A surface that mixes acidic side chains, histidines and hydrophobic groups poses a chemical problem: a binder must cover the oily parts while compensating polar groups for the water they lose. The target here, the bacterial Clp protease adapter protein ClpS, presents such a surface across its helices and loops. The binder is a nanobody.

Target sequence: MSEVASQKQSATRTRKKSKTGEPSLYKVILLNDDYTTFDFVVSVLTGIFGKSVPEAVTITADVHHKGSGICGVFTRDIAETKVDMVTQSSKKAGFPLRCTIEKA

Starting nanobody: DVQLVESGGGLVQAGGSLRLSCAASGFTFSTYFMYWGRQAPGKGREWVSGIYVSEGAAYYADSVKGRFTISRDNAKNTLYLQMNNLKPEDTALYYCARAYTVSLGGSYWGQGTQVTVSS

All structures and shifts in binding described here are predicted, not measured. Each change is made to the binder, in the best design so far. Numbering runs sequentially along each chain and follows no antibody scheme.

## Variant 1: Y52→T

Y52 lies in CDR2, and its contacts are unknown because the starting design cannot be placed reliably on the target. Would you keep the Y52→T variant or drop it?

Result: Drop it; predicted binding suffers. The pose remains uncertain, so contacts offer no explanation.

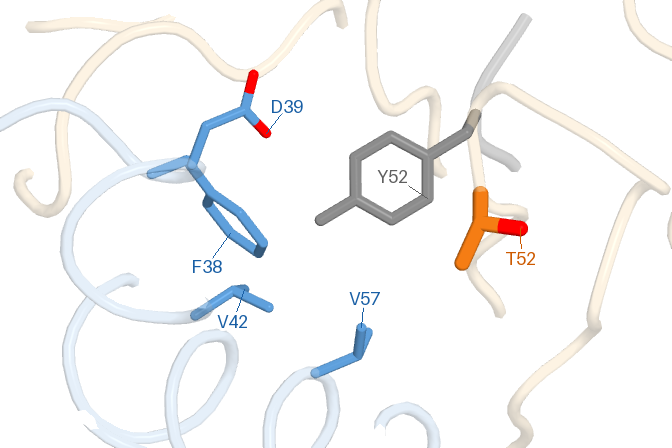
Y52→T with target F38, D39, V42 and V57; close-ups show the old side chain gray, the new one orange and target residues blue. Here and below, any dashes link polar atoms that lie close in one sampled model; the text goes by what most predictions agree on, which may be fewer bonds.

## Variant 2: V53→K

The binder's V53, also in CDR2, likewise has no assignable contacts. What does V53→K do to binding?

Result: It strengthens predicted binding and is carried forward. The nanobody now has a credible pose, with K53 forming a salt bridge to target D39. The charge pair probably helps anchor the loop.

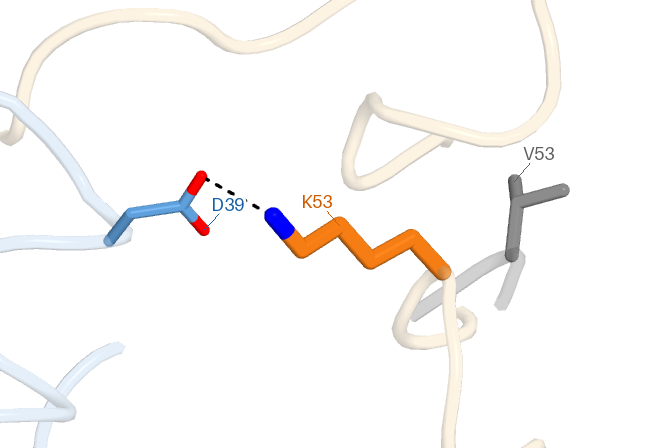
V53→K with target D39, the old binder laid onto the new pose.

## Variant 3: Y52→K

Y52 now rests against target F38, V42, V53 and V57 and hydrogen-bonds to D39. Does Y52→K sacrifice binding strength?

Result: Yes, predicted strength falls sharply, and the pose becomes uncertain. Even with an acid nearby, lysine seems a poor substitute for a ring among hydrophobic neighbours.

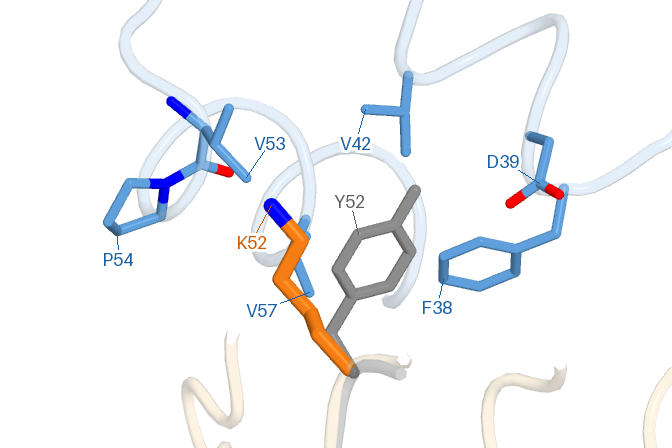
Y52→K laid onto the earlier pose, with target F38, D39, V42, V53, P54 and V57.

## Variant 4: S107→D

S107 in CDR3 only grazes target H64. May I ask whether S107→D is bad news for binding?

Result: No, it's very good news for predicted binding, and D107 stays. It hydrogen-bonds to H64, while binder A99 and L104 gain contacts with target H64 and H65, respectively. The carboxylate may settle CDR3 against these histidines.

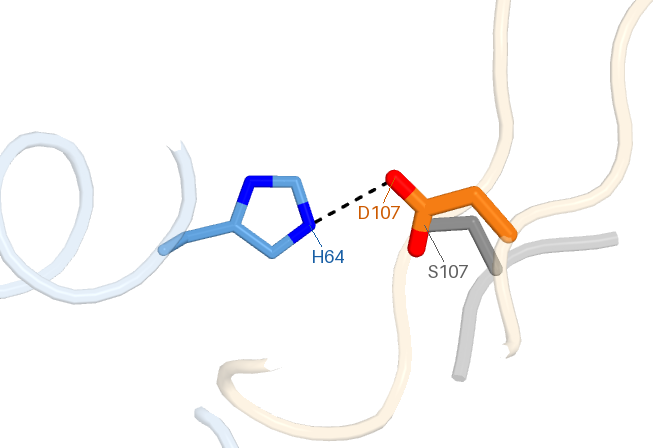
S107→D with target H64.

## Variant 5: K53→V

K53 pairs with target D39. Would you keep or drop K53→V, which restores the starting residue?

Result: Drop it; modelled binding suffers badly. Valine finds no lasting partner, and binder Y52 loses target V42. Contacts gained elsewhere with target V57 and H65 apparently cannot replace the salt bridge.

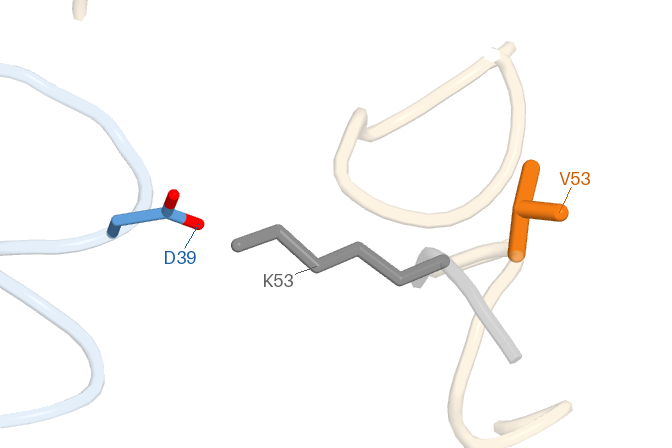
K53→V with target D39.

## Variant 6: T101→D

T101 in CDR3 lies against target loop residues D34 and Y35. What does T101→D do to binding?

Result: It greatly weakens predicted binding and leaves no reliable pose. Repulsion from the target's D33 and D34 is a plausible cause.

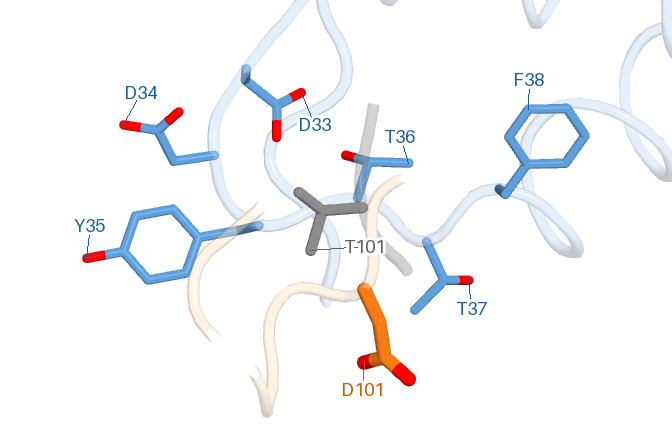
T101→D with target residues D33 through F38.

## Variant 7: F33→W

F33 in CDR1 touches target F38. Does F33→W sacrifice binding strength?

Result: Yes, computed strength is sacrificed. Tryptophan keeps F38 and also reaches target V57, T60 and A61, while binder A99 and V102 gain F38. However, binder Y52 loses F38 and L104 loses target H65, suggesting that the larger ring displaces useful packing.

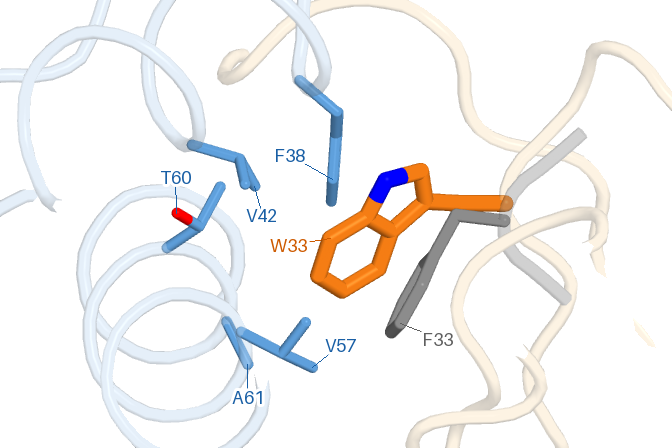
F33→W with target F38, V42, V57, T60 and A61.

## Variant 8: Y52→K

With D107 in place, Y52 contacts target F38, V42 and V57 and hydrogen-bonds to D39. Is Y52→K bad news in this setting?

Result: Yes, it's very bad news for predicted binding. The pose is again unresolved, so the gain in CDR3 apparently cannot cover for the missing tyrosine.

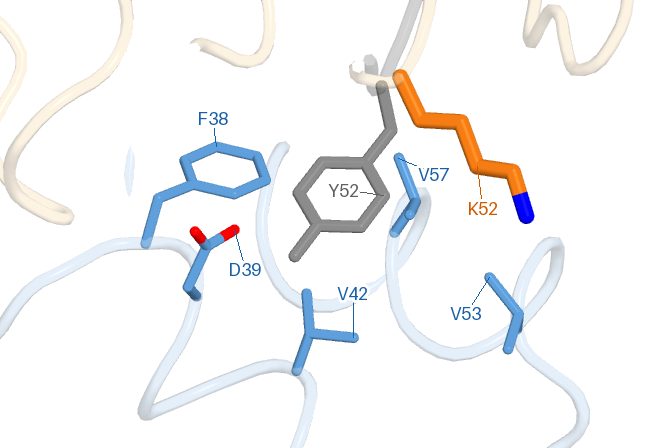
Y52→K with target F38, D39, V42, V53 and V57.

## Variant 9: S103→D

S103 in CDR3 sits against target D34 and hydrogen-bonds to it. Would you keep the S103→D variant or drop it?

Result: Drop it; predicted binding suffers greatly. The aspartate hydrogen-bonds to target N32 and shares a backbone hydrogen bond with D33, but presses a negative charge against D34. Repulsion probably outweighs those bonds, and binder Y52 also loses target F38.

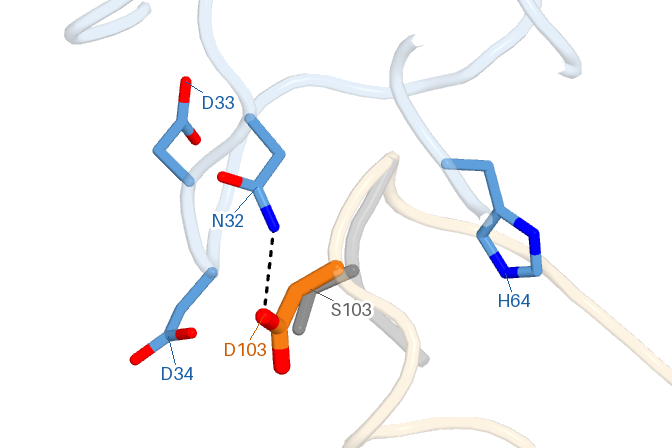
S103→D with target N32, D33, D34 and H64.

## Variant 10: D107→G

D107 hydrogen-bonds to target H64. What does D107→G do to binding?

Result: It weakens modelled binding severely. Glycine makes no persistent contact, and binder A99 loses H64. New contacts from binder F33 and S103 do not compensate, which suggests that the aspartate's bond matters. Glycine may also loosen the loop.

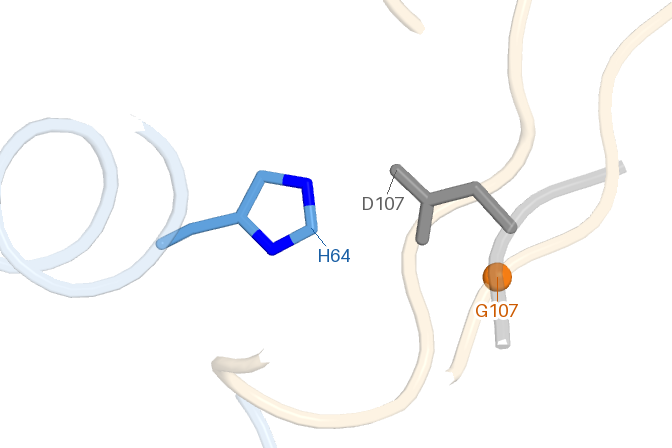
D107→G with target H64.

## Variant 11: F33→R

F33 meets another aromatic residue, target F38. Does F33→R sacrifice binding strength?

Result: Yes, much of the predicted strength is lost. Arginine still touches F38, but the pose shifts. Although some new contacts form, binder Y35, W47 and Y59 lose target H64, A61 and T58, respectively. A long, charged side chain probably suits this hydrophobic spot poorly.

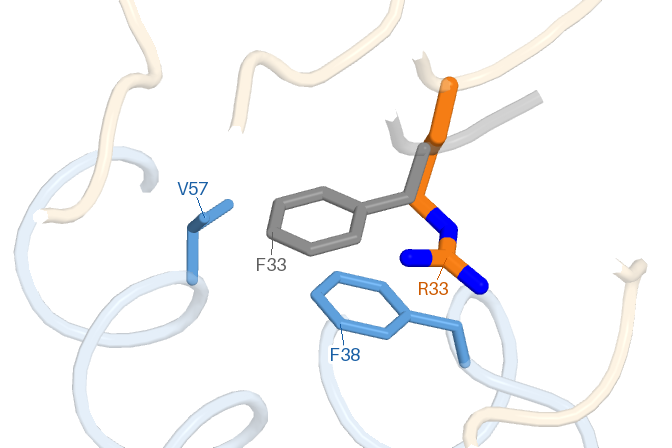
F33→R with target F38 and V57.

## Variant 12: K53→T

K53 supplies the salt bridge to target D39. May I ask whether K53→T is bad news for binding?

Result: Yes, the prediction is bad news. Threonine, like valine, holds no steady contact. Polarity alone seems insufficient without lysine's reach and charge.

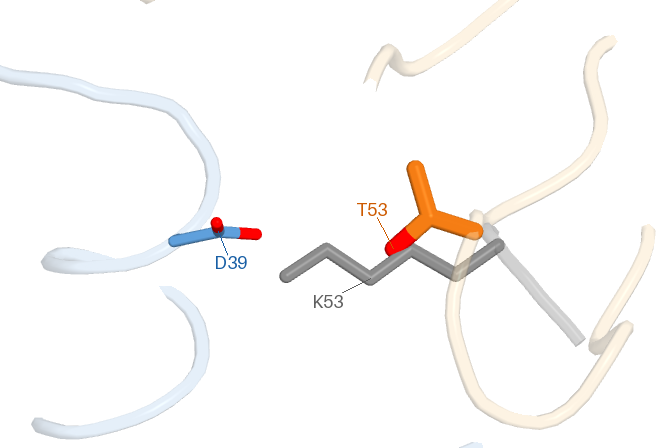
K53→T with target D39.

## Variant 13: Y52→M

Y52 combines packing against target F38, V42 and V57 with a hydrogen bond to D39. Would you keep the Y52→M variant or drop it?

Result: Drop it; computed binding suffers heavily. Methionine retains both valines but loses F38 and the hydrogen bond. Despite gains elsewhere at target H64 and H65, being hydrophobic appears not to be enough here.

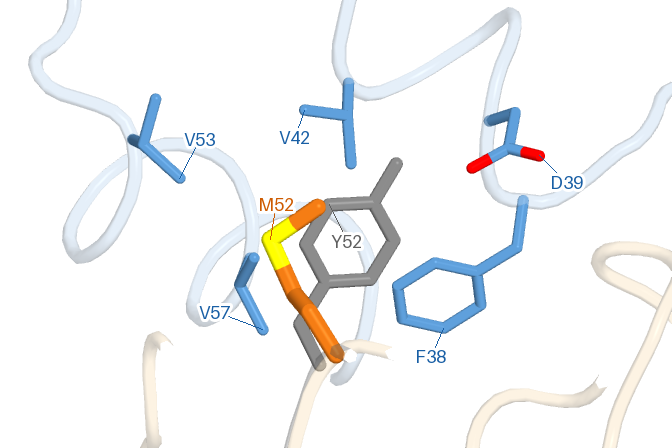
Y52→M with target F38, D39, V42, V53 and V57.

## Variant 14: L104→P

L104 in CDR3 leans on target H64 and H65. What does L104→P do to binding?

Result: It strengthens predicted binding, giving a new best design so far. Proline touches only H64, so contacts do not explain the gain. Its ring may hold the loop in a suitable shape.

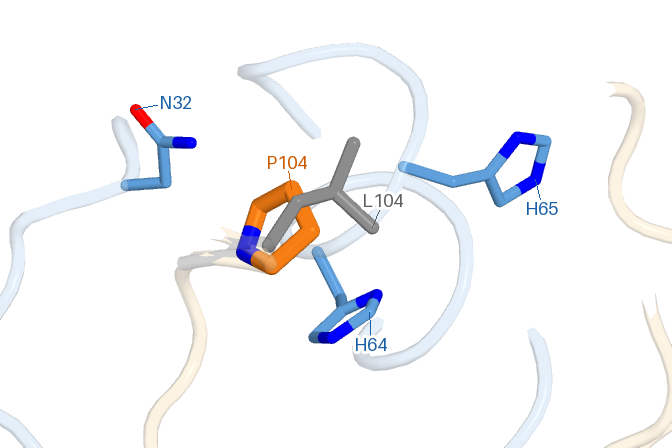
L104→P with target N32, H64 and H65.

## Variant 15: Y100→H

Y100 in CDR3 rests on target T37 and shares a backbone hydrogen bond with F38. Does Y100→H sacrifice binding strength?

Result: Yes, predicted strength declines. Histidine preserves both interactions, leaving no clear local cause, although the binder's framework residue W47 loses target H64.

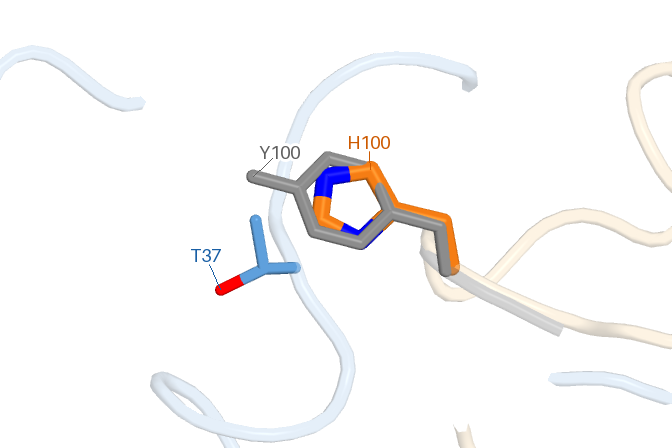
Y100→H with target T37.

## Variant 16: Y52→F

Y52 nestles among target F38, D39, V42 and V57, hydrogen-bonding to D39. Is Y52→F, which removes the hydroxyl, bad news for binding?

Result: Yes, it's bad news for modelled binding. Phenylalanine keeps the hydrophobic contacts but loses D39. Binder W47 and Y59 also lose some packing, while binder Y35 gains target H65. The hydroxyl probably contributes beyond what the ring provides.

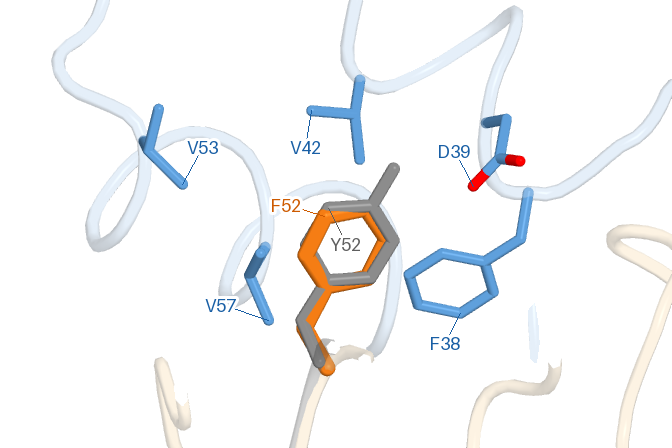
Y52→F with target F38, D39, V42, V53 and V57.

## What this target wants

The best design overall is V53→K + S107→D + L104→P. It has a confidently modelled interface and is predicted to bind far better than the start.

Final nanobody: DVQLVESGGGLVQAGGSLRLSCAASGFTFSTYFMYWGRQAPGKGREWVSGIYKSEGAAYYADSVKGRFTISRDNAKNTLYLQMNNLKPEDTALYYCARAYTVSPGGDYWGQGTQVTVSS

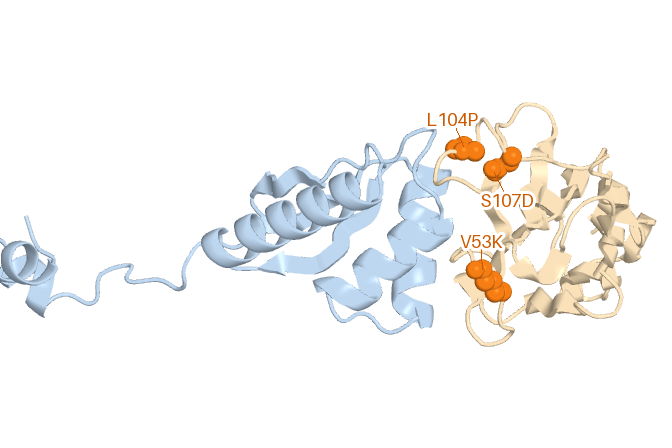
The final complex, with the target pale blue, the binder pale orange and side chains that differ from the start as orange spheres.

Around target F38 and D39, the predictions favor phenylalanine at binder position 33, tyrosine at 52 for both its ring and its hydroxyl, and lysine at 53 for the salt bridge. At target H64, they favor a hydrogen-bonding aspartate at binder position 107 and proline over leucine at 104.

Binder residues 100 to 103 follow the target's loop from N32 to T37, with backbone hydrogen bonds along the way. Here the predictions prefer tyrosine to histidine at 100, and small, neutral hydroxyl side chains to aspartate at 101 and 103. Binder Y35, W47, A57, Y59 and V102 also line the interface, but their preferences are untested.

The predictions disfavor negative charge beside target D34, extra bulk or positive charge at binder position 33, and short, neutral side chains at 53. Charge helps where it has a suitable partner, and additional contacts alone do not ensure stronger predicted binding.